Single changes and pairs of changes in a small helical binder against a DUF1993 domain protein

Our target was a DUF1993 domain-containing protein from the fungus-like group Dikarya, a family whose name simply marks it as a domain of unknown function.

Target sequence: MTSLYKQSIPVFTKYLNNLSHLLKMGAAHADEKAIKHDDIINFRLISDMRGLAFHVQSCCNTAVWFADRVGNLPHTPVDDNETTFEDFQARIESTLAYLEGIKPEVLDDKLDKPVVIEAKSGNFKIVGGQAYFSECAMPNFHFHLTTAYCLLRTQGVPVGALDYLKDVFVKE

The site on this target was mixed in character. Acidic residues D38, D39, D48 and D80 sat among basic ones, R44, R50, R69 and K120. Between them lay aromatic and nonpolar surface, including F54, W65, I117, A119 and F124, and polar residues such as N42, N61, S121 and N140.

The binder was a minibinder of 74 residues.

Starting design: SSNVDYFLQYGPEERARDRIEYALMLVRKGKLSKKEKKELKKEALEALRELAKAGASQEEVDALRAEIDEVFDS

Predicted starting complex, target first:
């Protein structure tokens, strides 16, 4: 039996730690080059595509909504009001703490359970937890993580593929 | 806000609001040349027209117009 937990929670956890690492590199680069933190944080790739804070918040929200929607857990609203690198780290730490509390049995019987999403434009249904994870949550998470990476990279932060994939490859 | 709402509902109205917000933020940072500020104001007013065309209320459009004028002309 495929474990939805093993596919999801430890992987979100690993990549949230990688996001934290990328953000530490961003702050360190700004300090080294005497760049104001706000100049990196408020930069946008395109004017109608939100900046770094939004993508950090979205990575965190994607992981939490996955757990809550698929696991049928109550959802606690959070304010997306982070404005500093310190705020981003606190947000990631809070999200990691929440994910640490998710048990395999909350998710592992949900592979084929329909997931209903209530939005302003109406209700949407995904056929099951496996589909939600594979087609929505993980792609959306990496969209935002990749965008955060690109925002940092374009500002001169020396991030590379091994920073994005930190801890995926263990050196012998 | 929910990432699903962003993904499913992001359209011309939301894009226009984001363009206006970004323009206002850039002017408030105080780093723009006079030429850059003039060009950016044109872009913000264009986004405001698109917001109105997309169906935003007249109250919101008027409030944003007043904010654009205050920020760019101060």
């Amino acid at each position: 039996m495929t474990s939805l937990y093993k596919q999801s929670i430890p992987v979100f956890t690993k990549y949230l730690n990688n996001l934290s690492h990328l953000l530490k590199m961003g702050a360190a680069h700004a300090d080294e080059k005497a760049i104001k933190h706000d100049d990196i944080i408020n930069f946008r790739l395109i004017s109608d595509m939100r900046g770094l804070a939004f993508h950090v918040q979205s990575c965190c929200n994607t992981a939490v909504w996955f757990a809550d929607r698929v696991g049928n857990l109550p959802h606690t609203p959070v304010d997306d009001n982070e404005t500093t690198f310190e705020d981003f780290q606190a947000r990631i730490e809070s999200t990691l703490a929440y994910l640490e509390g998710i048990k395999p049995e909350v998710l592992d019987d949900k592979l084929d359970k329909p997931v209903v999403i209530e939005a302003k434009s109406g209700n949407f249904k995904i056929v099951g937890g496996q589909a939600y994870f594979s087609e929505c949550a993980m792609p959306n998470f990496h969209f935002h993580l990749t965008t955060a990476y690109c925002l940092l990279r374009t500002q001169g932060v020396p991030v590379g593929a091994l920073d994005y994939l930190k801890d995926v490859f263990v050196k012998e | 806000s929910s990432n699903v709402d962003y993904f499913l509902q992001y359209g011309p109205e939301e894009r226009a609001r984001d363009r206006i917000e970004y323009a206002l933020m850039l002017v408030r940072k105080g780093k723009l040349s006079k030429k850059e500020k003039k060009e950016l104001k044109k872009e913000a007013l264009e986004a405001l027209r698109e917001l109105a065309k997309a169906g935003a209320s007249q109250e919101e459009v008027d409030a944003l117009r007043a904010e654009i004028d205050e920020v760019f002309d101060s």

In its modelled complex, the first residues formed a loop against the target's W65 and R69. Helix 1 followed, with Y6 on F54, L8 on F124 and Q9 on K120 and S121. Helix 2 carried most of the charge: the binder's R15 paired with the target's D48, D18 with R50, and K29 with D39, while Y22 lay on R44 and S47. The loop after it added K31, also paired with D39. Structures and rankings alike came from computation, and no experiment has tested them. Each design below was made from the best design so far and compared with it.

Design 1. The change was K29Y, in helix 2 of the binder. It ranked worse, and the starting design stayed the best so far. K29 had formed a salt bridge with the target's D39. For Y29, the model gave no placement we could trust, so the new contacts are unknown. A likely reason is charge: tyrosine is neutral and cannot replace lysine's positive charge opposite an acid.

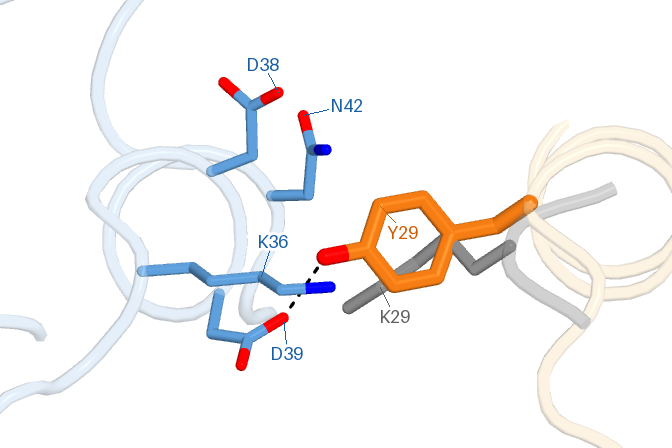
Close-up of K29Y near the target's D38, D39 and N42, with the old side chain in gray, the new one in orange and the target's residues in blue. The close-ups each come from a single predicted structure, whose polar contacts are dashed; some don't hold up in repeat predictions, and the text doesn't count them.

Design 2. Here two changes in helix 2 came together, R15Q/Y22F. Predicted binding was weaker, and the starting design was kept. R15 had packed on the target's D48 and formed a salt bridge with it; Y22 had packed on R44 and S47. The variant's pose was too uncertain to read. Glutamine has no charge to offer D48, which may have contributed, but the pair does not tell us how much each change mattered.

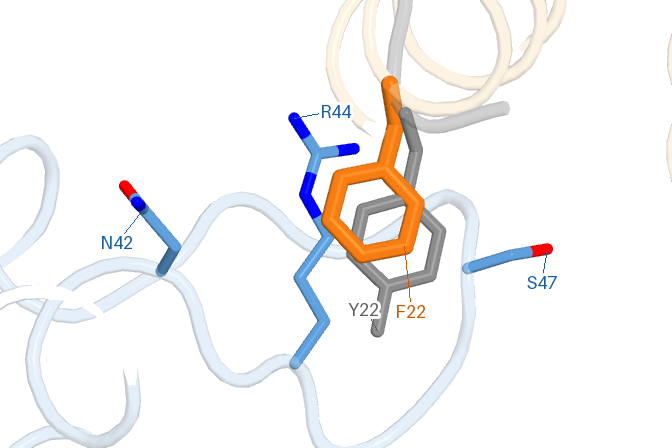
Close-up of Y22F beside the target's N42, R44 and S47.

Design 3. Next came D5N/Y6L, neighbours in helix 1. The pair was inferior by the score, so the best design so far did not change. Before the change, D5 packed on the target's A119 and Y6 on F54. Afterwards the predicted complex was not reliable enough to show what replaced those contacts. The old contacts alone do not explain the result, and neither change can be singled out.

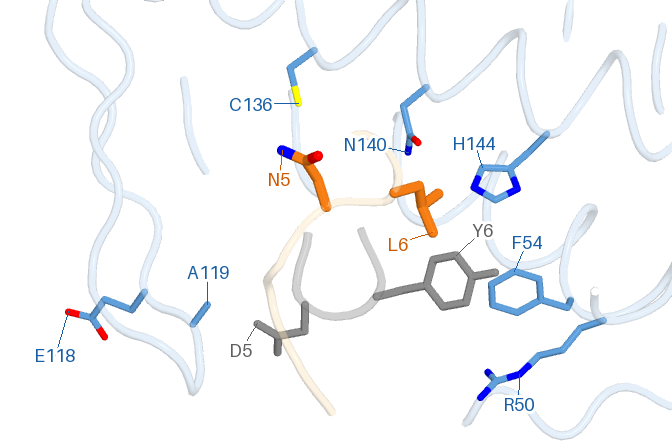
Close-up of D5N and Y6L, laid onto the earlier design's pose, near the target's F54, A119, N140 and H144.

Design 4. This design joined S2G, in the opening loop, to E21F, in helix 2. It ranked worse and was not carried forward. S2 had packed on the target's W65 and hydrogen-bonded to R69, whereas E21 had only a marginal contact with R44. The model again failed to commit to a pose. Glycine has no side chain with which to keep S2's contacts, a plausible part of the loss, though E21F changed at the same time.

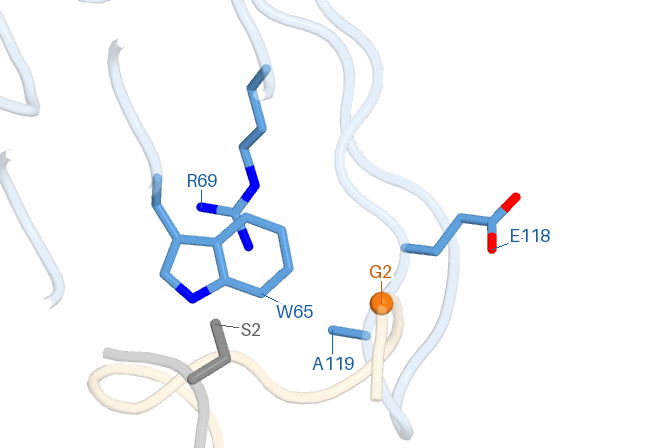
Close-up of S2G, laid onto the earlier design's pose, near the target's W65, R69, E118 and A119.

Design 5. The changes were Y6R, in helix 1, and M25Y, in helix 2. Predicted binding was essentially unchanged, and the starting design remained the reference. R6 still packed on the target's F54, as Y6 had, but now brought its positive charge close to that of R50. Y25 packed on N42, just as M25 had. Keeping the same main neighbours may be why the pair made so little difference.

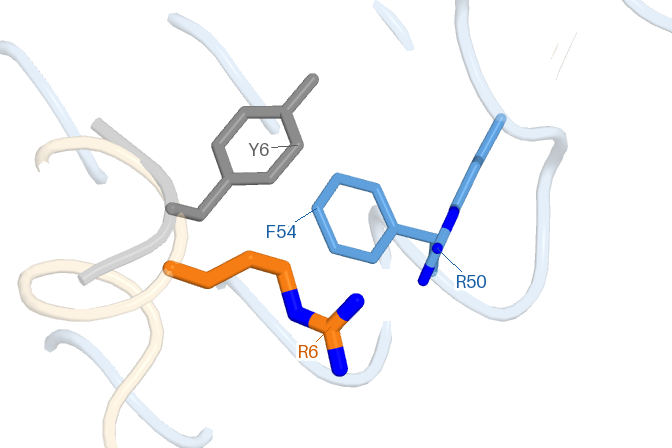
Close-up of Y6R near the target's R50 and F54.

Design 6. Two neighbours in the opening loop changed together, S2N/N3D. The modelled interface improved, and this became the best design so far. N2 kept the hydrogen bond to the target's R69 and added one to the backbone of E118, though S2's packing on W65 was gone. D3 packed on N61, T62 and W65, and formed a salt bridge with R69, where N3 had packed on S58 and N61 and hydrogen-bonded to T62. Nearby, S1 gained a hydrogen bond from its backbone to W65, while V4 lost its packing on R69. An acid facing R69 is a sensible reason for the gain, but the two changes were never separated.

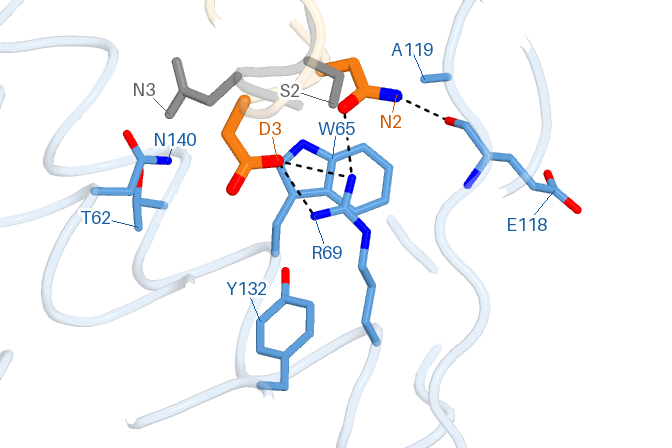
Close-up of S2N and N3D near the target's T62, W65, R69 and E118.

Design 7. A single change followed in helix 2, Y22W. It ranked worse than the new best, which was kept. On paper, little was missing: W22 still packed on the target's R44 and S47, and it gained a hydrogen bond to the backbone of N42. Elsewhere the binder's E14 formed a salt bridge with R50, and E43 hydrogen-bonded to S47. The contacts do not explain this result. It is a useful reminder that a fuller set of contacts need not mean a better prediction.

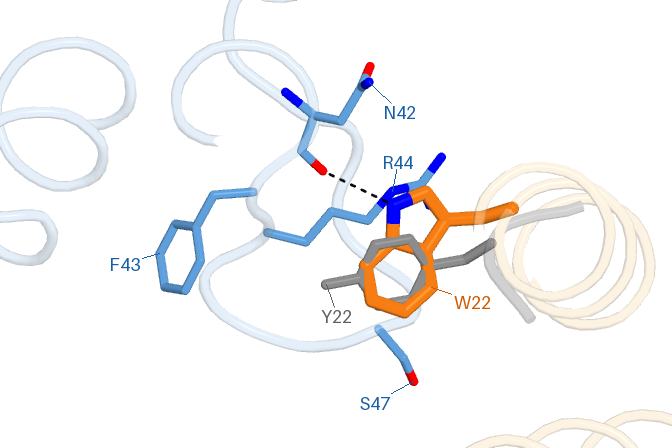
Close-up of Y22W near the target's N42, F43, R44 and S47.

Design 8. Now S1D, at the very start of the binder, was combined with Y22R in helix 2. Predicted binding was reduced by a large margin, and the best design so far stood. S1 had made backbone hydrogen bonds to the target's W65 and D80, and another hydrogen bond to D80; Y22 had packed on R44 and S47. No dependable pose came out for the variant. Both changes placed a charge near a target residue of the same sign, D1 near D80 and R22 near R44, so repulsion is a fair inference.

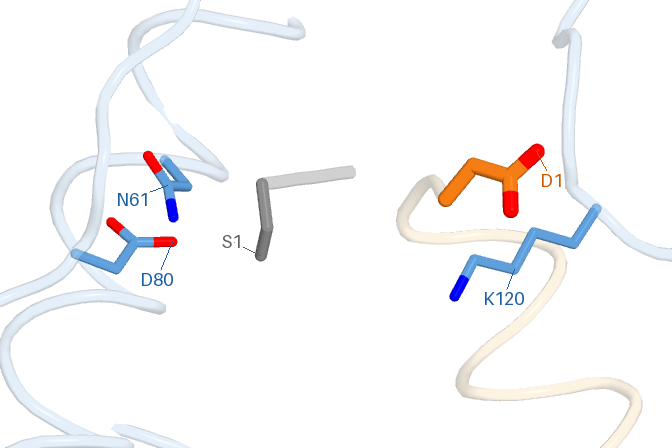
Close-up of S1D, laid onto the earlier design's pose, near the target's N61, D80 and K120.

Design 9. In helix 2, D18E was paired with Y22F. The score barely moved, so the design was not adopted. E18 kept the salt bridge with the target's R50 and added one with R44, along with packing on D48. D18's backbone hydrogen bond to R44 was no longer present. F22 packed on R44 and S47 as Y22 had, and K29 lost its salt bridge with D39. Since glutamate preserves aspartate's negative charge, it is reasonable that this pair was tolerated.

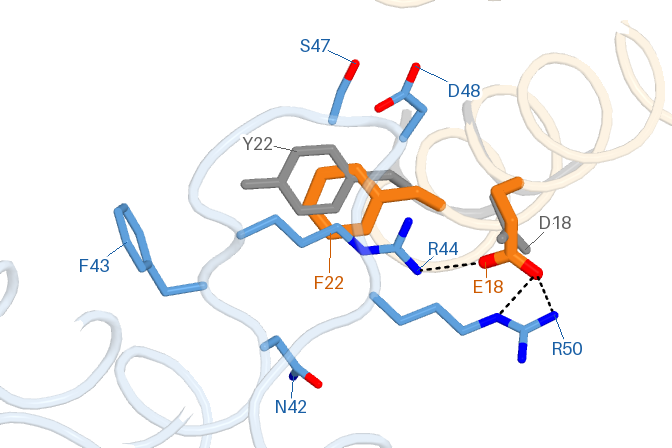
Close-up of D18E and Y22F near the target's R44, S47, D48 and R50.

Design 10. The next pair was R15Y, in helix 2, and K31N, in the loop after it. It was far inferior by the score, and the best design so far carried on. R15 had packed on the target's D48. K31 had formed a salt bridge with D39 while sitting uncomfortably near K36, which carries the same charge. The variant's placement could not be trusted. Both changes removed a positive charge facing an acid, the likeliest reason we can offer, without knowing how the loss was shared.

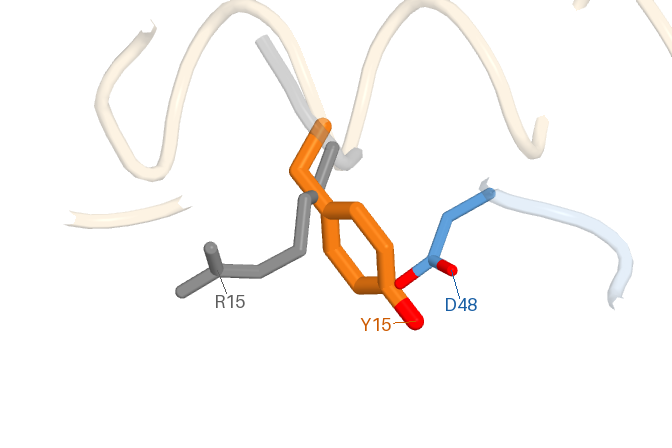
Close-up of R15Y, laid onto the earlier design's pose, near the target's D48.

Design 11. Two aromatic residues became histidine, F7H in helix 1 and Y10H in the loop after it. The design ranked far worse and was set aside. F7 had packed on the target's N140 and F143, and Y10 had hydrogen-bonded to the backbone of D48. The model offered no convincing arrangement for either histidine. Histidine is more polar than phenylalanine, which may have suited the spot beside F143 poorly, but Y10H could equally have done the damage.

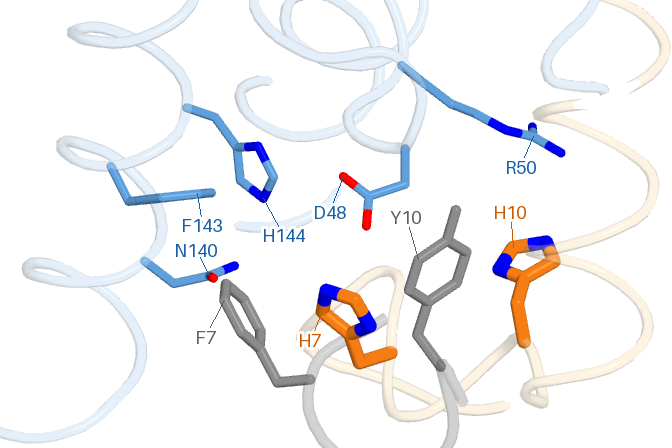
Close-up of F7H and Y10H near the target's D48, N140, F143 and H144.

Design 12. One residue changed, Q9E in helix 1. Predicted binding was stronger, and this became the new best design so far. Q9 had packed on the target's K120 and hydrogen-bonded to the backbone of S121. E9 kept both contacts, also packed on S121, and added a further hydrogen bond to that residue. Glutamate's negative charge probably suits a place beside K120 as well. Because nothing else was altered, the gain belongs to this change.

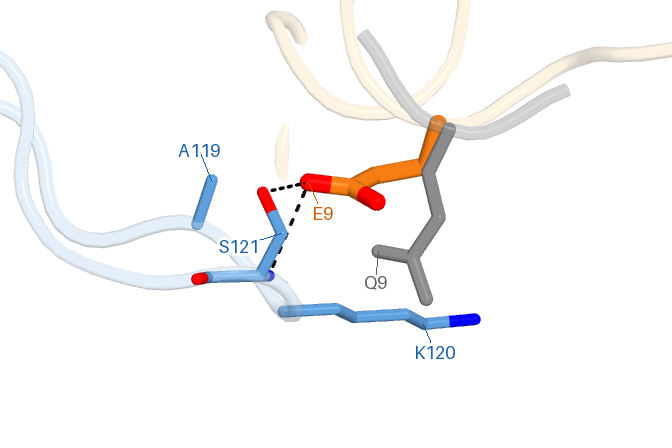
Close-up of Q9E near the target's A119, K120 and S121.

Design 13. Another lone change in helix 1 was L8I. It ranked about level with the best design so far, which stayed in place. I8 still packed on the target's F124 and now touched A119 too, while E9 gained a hydrogen bond to the backbone of K120. Leucine and isoleucine are both nonpolar and similar in size, so a near tie is unsurprising.

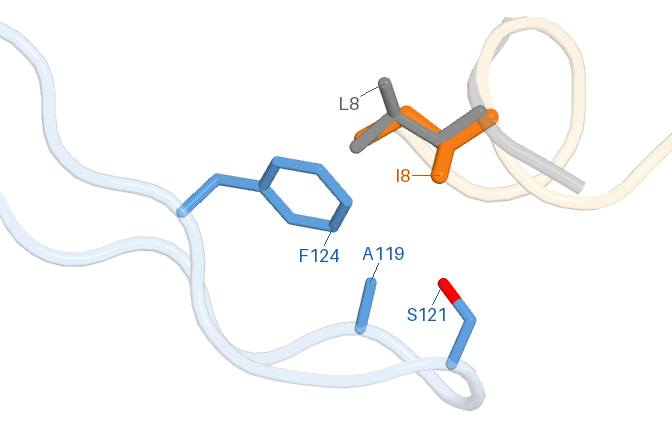
Close-up of L8I near the target's A119, S121 and F124.

Design 14. With F7Y, also alone in helix 1, the modelled interface deteriorated, and the change was dropped. Y7 continued to pack on the target's N140 and F143, and gained a hydrogen bond to N140. Around it the picture was mixed: N2 packed on W65 and D5 on A119, but Y6 lost its packing on F143 and E9 lost its hydrogen bond to S121. Perhaps the added polar hydroxyl cost more here than its new bond returned.

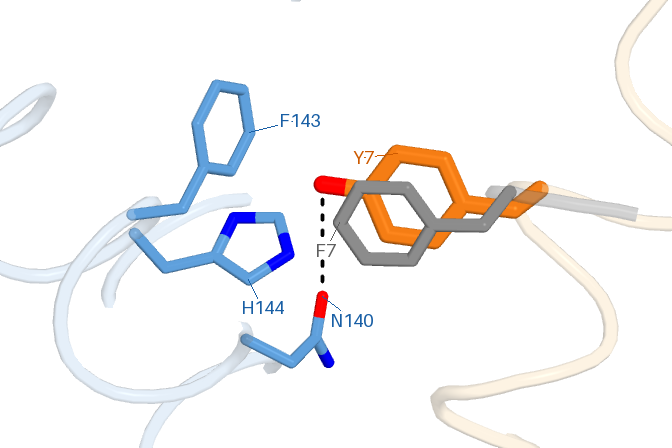
Close-up of F7Y near the target's N140, F143 and H144.

Design 15. This time E9L, in helix 1, came with M25Q, in helix 2. Predicted binding was weaker, and E9 and M25 were retained. L9 still packed on the target's K120 and S121 but gave up E9's hydrogen bonds to S121. Q25 stayed against N42 and gained a hydrogen bond to it. Leucine's lack of a polar or charged group is the likelier cause, although the pairing leaves some doubt.

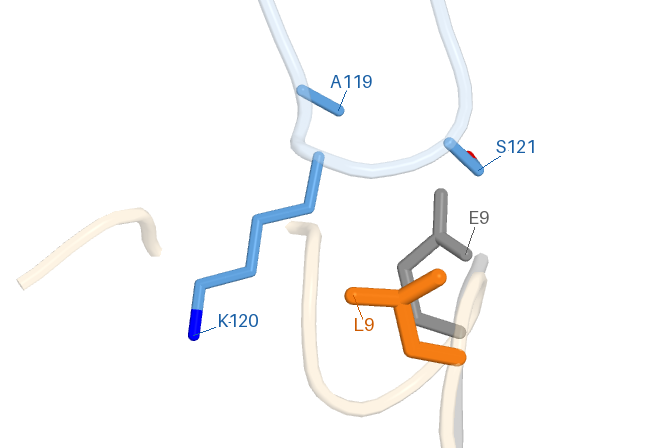
Close-up of E9L near the target's A119, K120 and S121.

Design 16. F7I, in helix 1, was joined to M25Y, in helix 2. The pair was superior by the score and became the best design so far. I7 had only a slight contact with the target's N140, where F7 had packed on N140 and F143. Y25 packed on N42, as M25 had. Elsewhere, E9 gained a hydrogen bond to the backbone of K120, R15 a salt bridge with D48, and E21 a salt bridge with R44, while D5 lost its packing on K120. Those added polar contacts may account for the gain, but neither change can claim it alone.

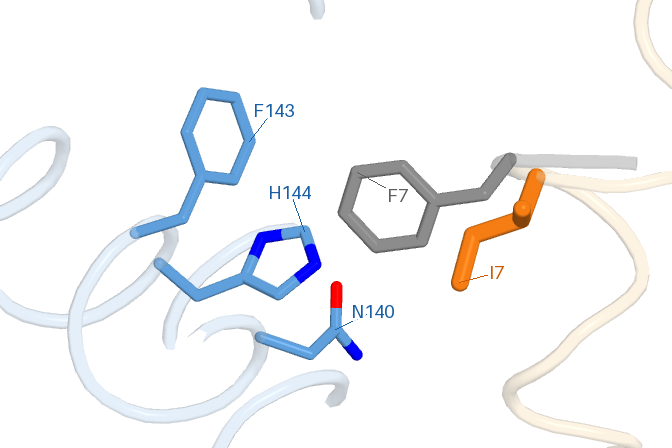
Close-up of F7I near the target's N140, F143 and H144.

Design 17. Both changes were in helix 2: E21Q/K29E. The design ranked worse, so the best design so far held. Q21 had no lasting contact with the target, whereas E21 had formed a salt bridge with R44. E29 put a negative charge near the target's D39, where K29 had formed a salt bridge. The pair thus lost one attraction and turned another into a likely repulsion, a reasonable explanation for them jointly.

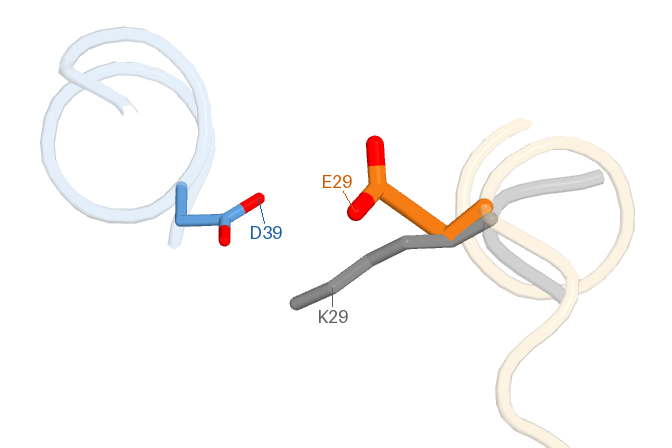
Close-up of K29E near the target's D39.

Design 18. The last pair, again in helix 2, was R19K/E21A. Predicted binding was reduced, and neither change was kept. K19 packed on the target's D48 but no longer on S47, as R19 had. A21, with its short nonpolar side chain, could not maintain E21's salt bridge with R44. That lost charge pair is the clearer suspect, though R19K may have played a part.

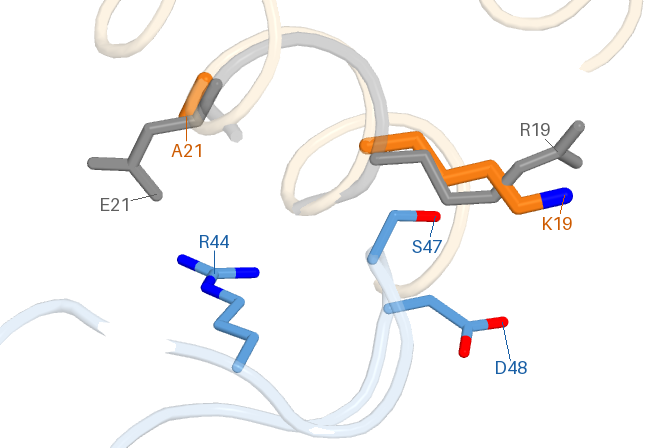
Close-up of R19K and E21A near the target's R44, S47 and D48.

The overall best was therefore design 16, which carried S2N, N3D, Q9E, F7I and M25Y, and ranked far better than the starting design.

Final design: SNDVDYILEYGPEERARDRIEYALYLVRKGKLSKKEKKELKKEALEALRELAKAGASQEEVDALRAEIDEVFDS

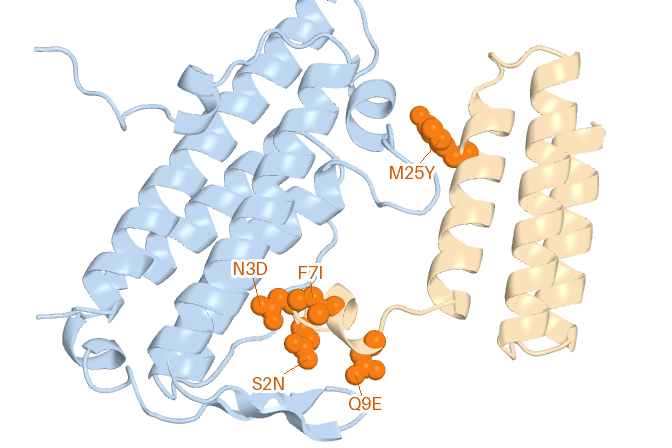
The whole final complex, with the target in pale blue, the binder in pale orange and the side chains that differ from the start as orange spheres.

So what does this target want from a binder? The predictions favor matching its charges one by one. In helix 2, positions 15 and 29 face the acids D48 and D39 and call for a positive side chain; every neutral or negative replacement tried there ranked worse, though only K29Y was tested alone. K31 also faces D39, but its only test was paired with R15Y. Positions 18 and 21 face R50 and R44 and favor a negative side chain. Glutamate appeared acceptable at 18, while each replacement of E21 came in a losing pair.

In the opening loop, the predictions favor N2 and D3 together around R69, with S1 left small and uncharged beside D80. In helix 1, position 9 wants glutamate beside K120 and S121, the best-isolated gain of all. Position 8 wants a nonpolar side chain against F124, and either leucine or isoleucine served. Position 7 seems to prefer a nonpolar side chain to a more polar one, with isoleucine favored only in company with Y25. Position 6 remains unsettled, since arginine was tolerated in one pair and leucine sat in a losing one.

At position 22, tyrosine is the safest choice: tryptophan lowered the ranking on its own, arginine was part of a large loss, and phenylalanine gave mixed results in pairs. Y10 is best left alone until it is tested singly. Above all, the predictions advise against placing like charges together or removing a charge that already has its partner, and against judging a change by its new contacts alone.